Nanobody mutants against the nickel metallochaperone HypA

The target was the archaeal hydrogenase maturation nickel metallochaperone HypA.

Target sequence: MAYRVPTDEILVASIAAAIRDMEMIGSQRQFTDLVRDELHHIDPKYGITEERVRRVAINAGLVRVDVKTRDTGEILDITMCPVCSSRLKQIRGETIYRKVATIAKECPICSFSMRATRLVPVRYTFYNAYPRRPISKRDEQRTL

Starting nanobody, numbered sequentially along the chain: EVQLVESGGGLVQAGGSLRLSCVASGIGADLYAMAWYRQPPGNERDWVATIVVNYISYADSVKGRFTVSRDNAKNTLYLQMNSLEPEDTATYYCWDLLKRIWGQGTLVTVSS

This is the structural model for those sequences.
């Protein structure tokens, strides 16, 4: 079945709506389902992928992400962040043989990093970058 | 119910500047996900700019000349328009992306 693809502006608004009253979302599936529900209020034919929700939410600055990884042991030469698709920054440093080489790759946007072996994401936790939680009366009175 | 009211429109000479305001009022009013549109005489509404939390995007025709901002304490969205040209002549509308509410519009006329 053919789905409509939202523009980035519609998607950014729908992501913002989905997280507005939340501090965190502990799974990529839950995050995407919430965003899809918001998109379906606009047009029930909208389709969306987990990758696009993750990438756009991070790049629009709407969430911060914590990524749990597994080391595969495989040596890979990647240039793009597997979390947000931003270009990876090479971190260079001195090896045990006192030569400068790439010792890690880091994402400048979402803080994903890897060493010389392939790391794969296994779990995402998304934090709302701008939560609207009110301060409780206990917190207001706790100091002094 | 939320209402959006634009203001700040008027007649301005080419090369001039103008700042539009959009005040959100009513129960539940906020500026969480907002946009500016404009409708030139005899034409359809064209997208101008979007602001969602800290995400900001502009139409190519206004980049570098227009700046969107907001003041949450006053529930007011702004559109600063610089280096105005006659083709910027339009009725300008604010739009709430999530509540799907239009303002009434404010007319901007740019004379040559």
């Amino acid at each position: 079945m053919a789905y409509r693809v939202p523009t980035d502006e519609i998607l950014v608004a729908s992501i913002a709506a989905a997280i507005r009253d939340m501090e965190m979302i502990g799974s990529q599936r839950q995050f995407t389902d919430l965003v899809r529900d918001e998109l379906h209020h606009i047009d029930p034919k909208y389709g969306i992928t987990e990758e696009r929700v993750r990438r756009v939410a991070i790049n629009a600055g709407l969430v911060r992400v914590d990524v749990k990884t597994r080391d595969t042991g495989e040596i890979l030469d990647i240039t793009m962040c597997p979390v947000c698709s931003s270009r990876l920054k090479q971190i260079r440093g001195e090896t045990i043989y006192r030569k400068v080489a790439t010792i890690a790759k880091e994402c400048p946007i979402c803080s994903f990093s890897m060493r010389a072996t392939r790391l794969v994401p296994v779990r995402y936790t998304f934090y709302n970058a701008y939560p609207r939680r009110p301060i409780s009366k206990r917190d207001e009175q706790r100091t002094l | 119910e939320v209402q959006l009211v634009e203001s700040g429109g008027g007649l301005v000479q080419a090369g001039g500047s103008l700042r539009l305001s959009c005040v959100a009022s009513g129960i539940g009013a906020d500026l969480y996900a907002m946009a500016w549109y404009r409708q030139p005489p005899g034409n359809e509404r064209d997208w101008v700019a979007t602001i969602v939390v800290n995400y900001i995007s502009y139409a190519d025709s206004v980049k570098g000349r227009f700046t969107v901002s907001r003041d949450n304490a006053k529930n007011t969205l702004y559109l600063q328009m610089n280096s105005l040209e006659p083709e910027d002549t339009a009725t300008y509308y604010c739009w709430d992306l999530l509540k799907r509410i239009w303002g009434q519009g404010t007319l901007v006329t740019v004379s040559s």

However plausible they look, all structures and binding effects described here were computed, not measured.

The D30A mutation was predicted to undermine the interaction severely. In the starting design, which served as the first lead, D30 in CDR1 formed a salt bridge with R20 on a target helix. Alanine has no charge to offer the arginine, and the mutant could not be placed reliably on the target. The charge pair therefore seemed to be an important anchor.

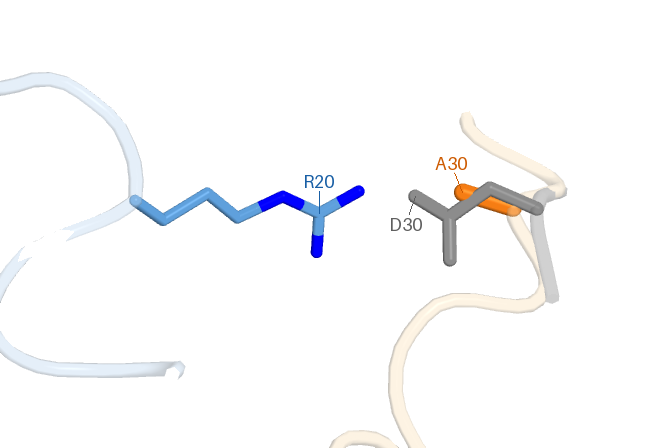
D30A laid onto the earlier design's pose near target R20, with the old side chain in gray, the new one in orange and target residues in blue. In every panel, a dashed line is a polar contact in that particular model; the description keeps to bonds found in a majority of the models.

Judged against the current lead, V53G gave greatly diminished predicted binding. V53 in CDR2 had rested against the target's loop residues L62 and Y130, and with glycine no dependable binding arrangement emerged. Removing the side chain gives up hydrophobic contact and loosens the backbone, and either could have contributed.

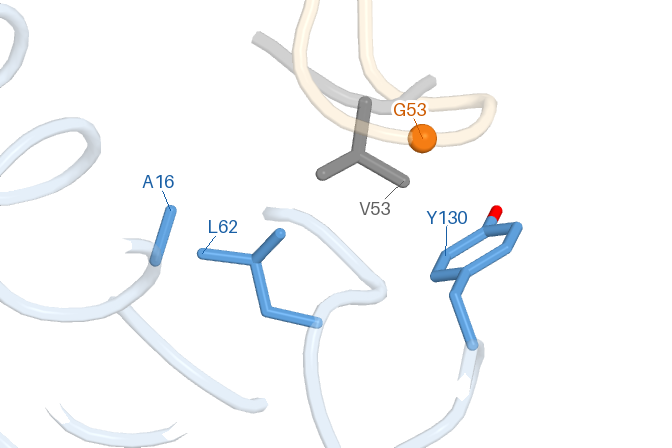
V53G, with target A16, L62 and Y130.

For Y55L, the computed verdict was strongly destabilizing for binding. Y55 in CDR2 had hydrogen bonded to target E9 and lain against V12 and A60. Leucine kept A60 and picked up L62 but lost E9 and V12. Elsewhere, binder V53 left target L62, while binder R100 met target I42. A shorter, branched side chain apparently could not span the surface that the ring had covered.

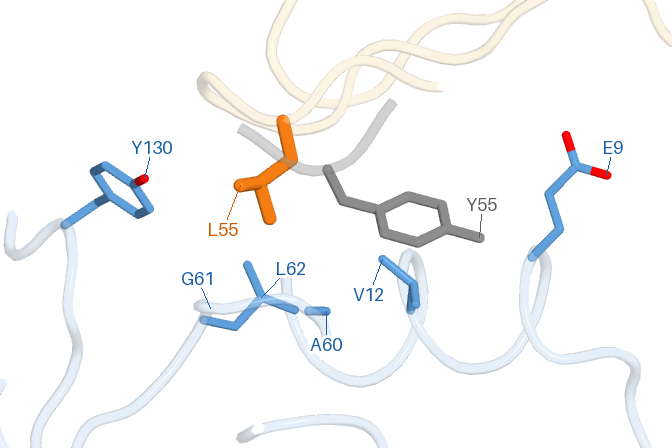
Y55L, with target E9, V12, A60, G61, L62 and Y130.

N54Q made essentially no difference to predicted complex formation. N54 in CDR2 had both touched target Y130 and hydrogen bonded to it. The longer glutamine kept the contact without the hydrogen bond, which suggested that the bond contributed little.

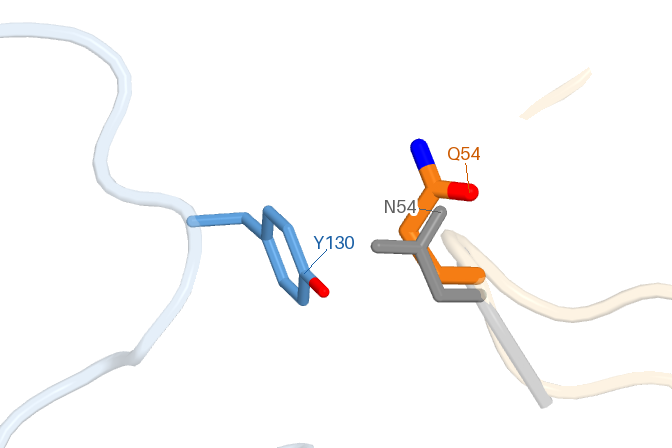
N54Q, with target Y130.

After S57A, predicted binding remained comparable. The hydroxyl of S57 in CDR2 had hydrogen bonded to target E9, whereas alanine only grazed the glutamate. Such bonds can be worth little when water can take the partner's place, as may have happened here.

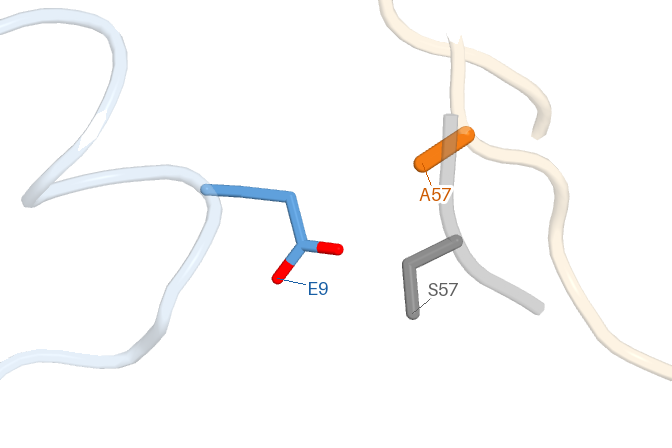
S57A, with target E9.

N54K neither helped nor hurt modelled binding appreciably. Like glutamine, lysine stayed against target Y130 and gave up the hydrogen bond. Position 54 evidently had room for a long, positively charged side chain but gained nothing from it.

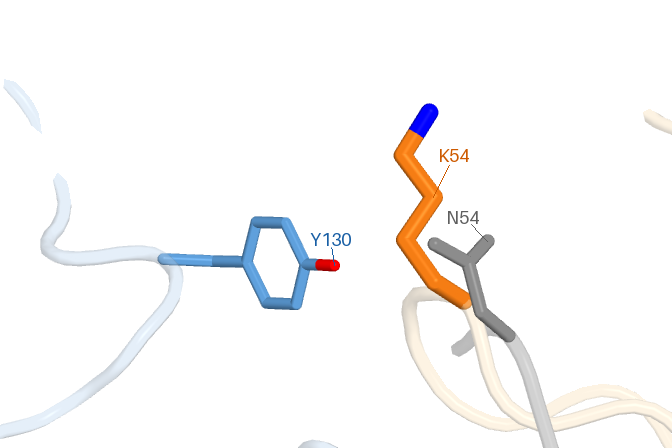
N54K, with target Y130.

With Y55A, the predicted interaction was badly undermined. Alanine removed both the hydroxyl that had bonded to target E9 and the ring that had covered V12 and A60, and the mutant found no convincing pose. As with leucine, the result pointed to a need for a large aromatic side chain.

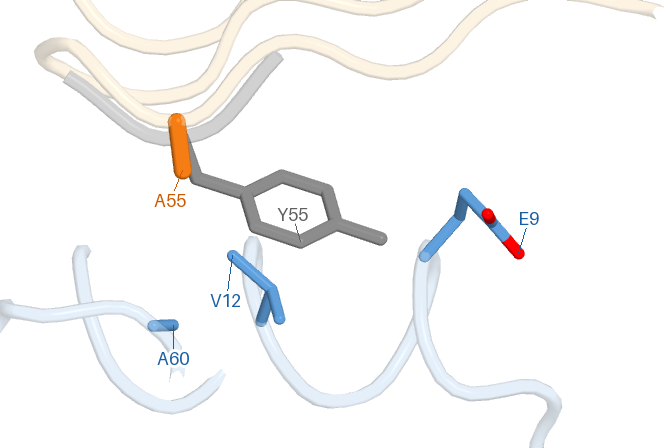
Y55A laid onto the earlier design's pose, with target E9, V12 and A60.

Relative to the current lead, V53K conferred much weaker predicted binding. It put a long, charged side chain where valine had met target L62 and Y130, and the modelled placement became unreliable. Burying a charge against such residues is costly. Since glycine had also fared poorly, a compact hydrophobic side chain seemed to suit this site.

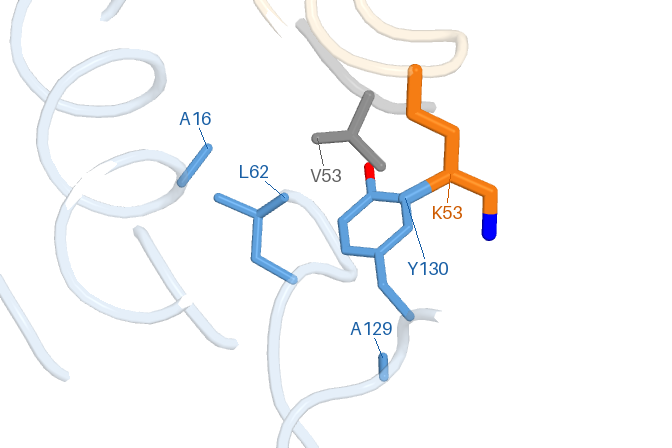
V53K, with target A16, L62, A129 and Y130.

Y32F came out as stabilizing for the modelled complex. Y32 in CDR1 had hydrogen bonded to the backbone of target A16 while lying against A16 and R20. Phenylalanine lost that bond, kept the packing and also reached A17. Without the hydroxyl, the ring could probably settle more closely on this alanine-rich helix face. The mutant became the current lead.

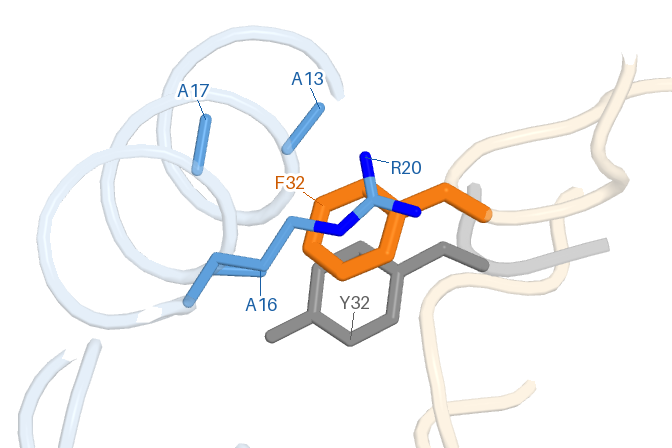
Y32F, with target A13, A16, A17 and R20.

The computed effect of Y55W on complex formation was negligible. In the current lead, Y55 touched target V12 and A60 but no longer hydrogen bonded to E9. Tryptophan covered the same residues and also brushed E9, suggesting that a broad aromatic surface mattered more than the hydroxyl. Tyrosine was retained.

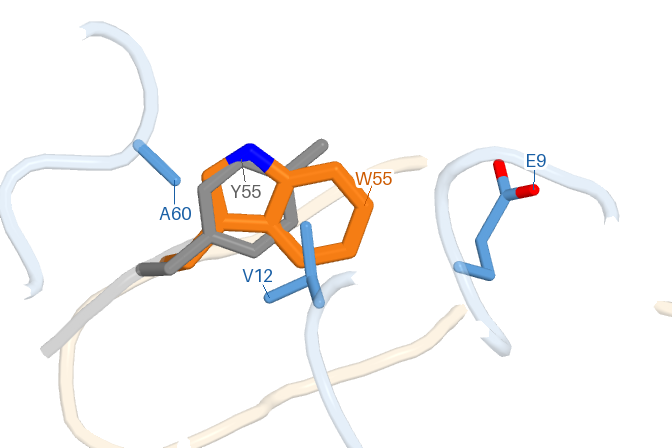
Y55W, with target E9, V12 and A60.

Predicted binding improved after L97V. L97 in CDR3 had leaned on target A13. Valine kept that contact and added one with E9, and the nanobody's framework residue Y37 gained a hydrogen bond to E9. The shorter side chain may have let the helix sit closer to the nanobody. This mutant, carrying Y32F and L97V, became the current lead.

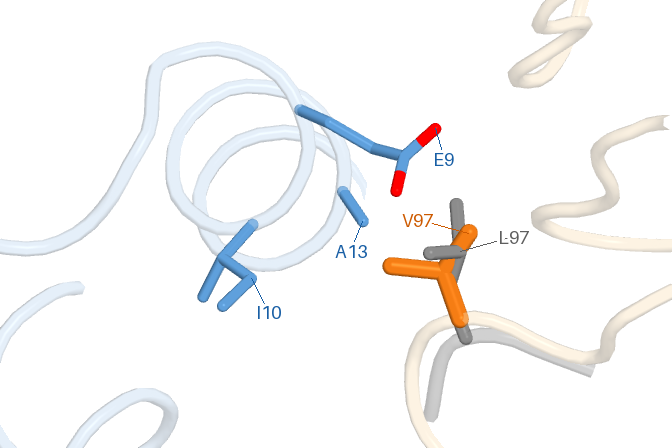
L97V, with target E9, I10 and A13.

A35P hurt predicted binding badly. A35, at the end of CDR1, had made only glancing contact with target E9, and proline made no consistent target contact. The larger changes were nearby: binder Y37 and T50 lost their hydrogen bonds to E9, and T50 also lost its packing there, although binder W47 moved against the glutamate. Proline lacks a backbone NH and fits poorly in a strand, so it probably distorted the scaffold holding those residues.

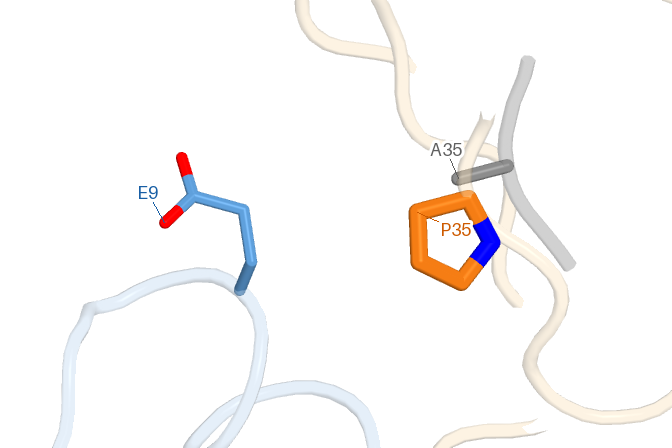
A35P, with target E9.

The reversion F32Y was predicted to weaken the interaction. Tyrosine regained its hydrogen bond to the backbone of target A16 and still touched A16 and R20, but it lost A17. Binder A33 left target A13, and binder Y37 and T50 lost their hydrogen bonds to E9. Gains elsewhere did not compensate: binder W47 met E9, V53 met L62, and N54 bonded to Y130. Phenylalanine was thus favored with either leucine or valine at 97, and it stayed.

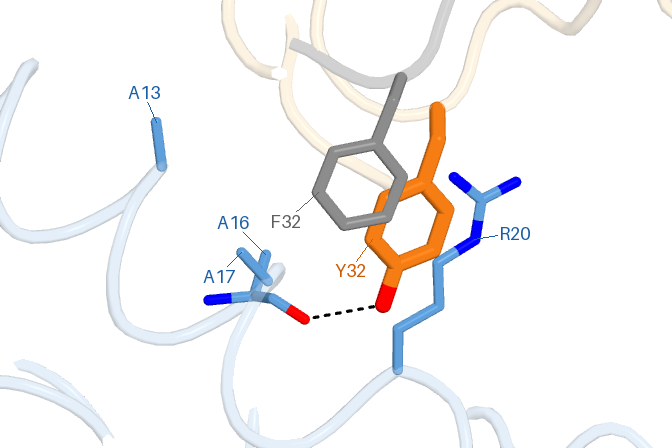
F32Y, with target A13, A16, A17 and R20.

Compared with the current lead, which now carried Y32F and L97V, Y55L gave far poorer predicted binding. The side chain at 55 traded target V12 and A60 for L62 and Y130, while binder A33 lost its packing with A13 and binder T50 its packing with E9. In both backgrounds leucine had abandoned V12, so hydrophobic character alone did not seem sufficient.

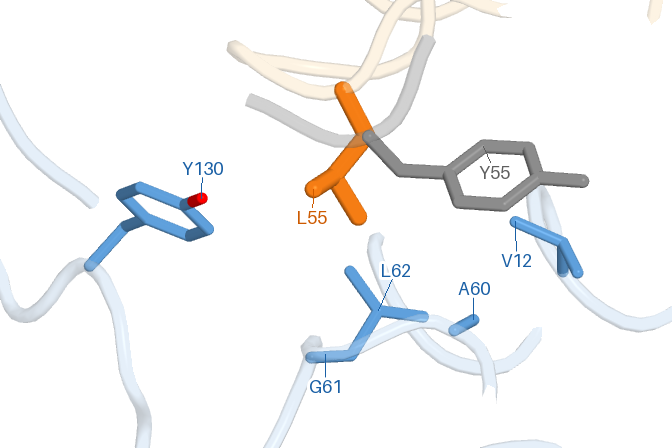
Y55L, with target V12, A60, G61, L62 and Y130.

V52N proved strongly destabilizing in the model. V52 in CDR2 had sat on target V12 and A13. The mutant adopted a different pose, in which asparagine hydrogen bonded to the backbone of target N59 and touched A60. The nonpolar helix patch probably offered the amide no partner, so the new bond reflected a displaced binder.

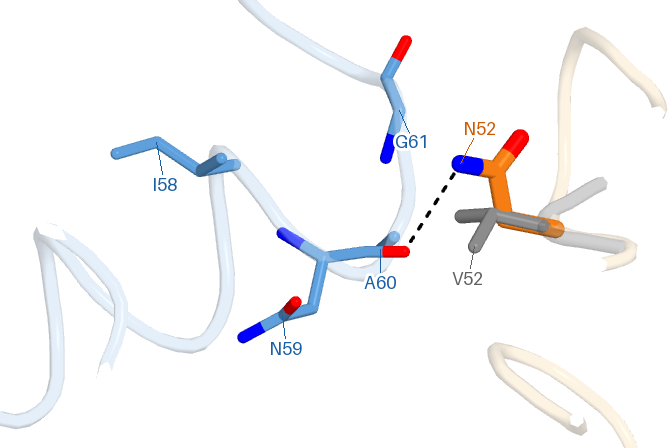
V52N, with the old binder laid onto the new pose and target I58, N59, A60 and G61 drawn.

N54S brought neither a clear gain nor a clear loss in predicted complex formation. In the current lead, N54 touched target Y130 without a hydrogen bond, and serine did the same. Together with glutamine and lysine, this marked the position as tolerant of varied polar side chains. Asparagine was retained.

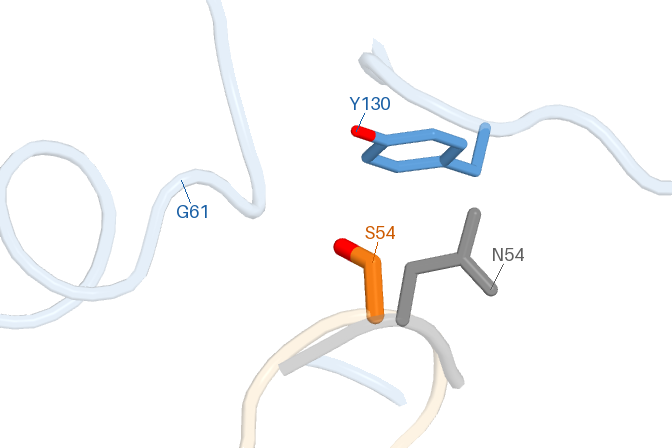
N54S, with target G61 and Y130.

The best design overall carried Y32F and L97V. It was predicted to bind better than the starting nanobody, although its modelled interface was only moderately certain.

Final sequence: EVQLVESGGGLVQAGGSLRLSCVASGIGADLFAMAWYRQPPGNERDWVATIVVNYISYADSVKGRFTVSRDNAKNTLYLQMNSLEPEDTATYYCWDVLKRIWGQGTLVTVSS

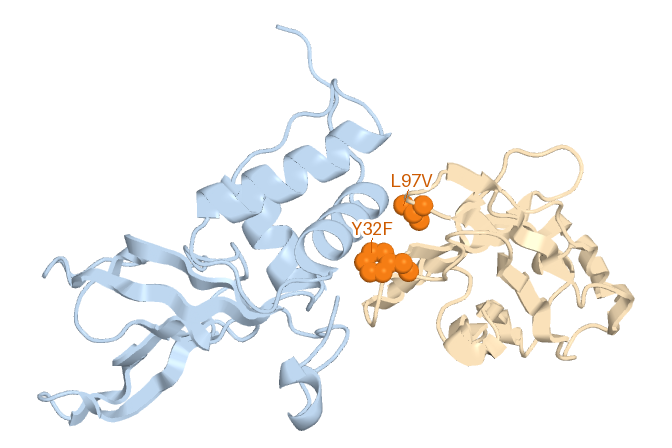
The final complex, with the target in pale blue, the binder in pale orange and the side chains that differ from the start as orange spheres.

The predictions favored a binder that covered the target's V12, A13, A16 and A17 helix face with nonpolar side chains: phenylalanine at 32, and valine at 52 and 97. Toward the neighboring loops, they favored valine at 53 against target Y130, and tyrosine or tryptophan at 55 across V12 and A60. Charged target residues flanked this surface, with R20 paired to binder D30 and E9 hydrogen bonded to binder Y37 and T50, although those last bonds were never tested directly.

Position 54 accepted several polar residues, and the hydroxyl at 57 appeared dispensable. The changes to avoid, according to the predictions, were removing the acid at 30, restoring the hydroxyl at 32, and placing proline at 35, asparagine at 52, glycine or lysine at 53, or a smaller, nonaromatic residue at 55.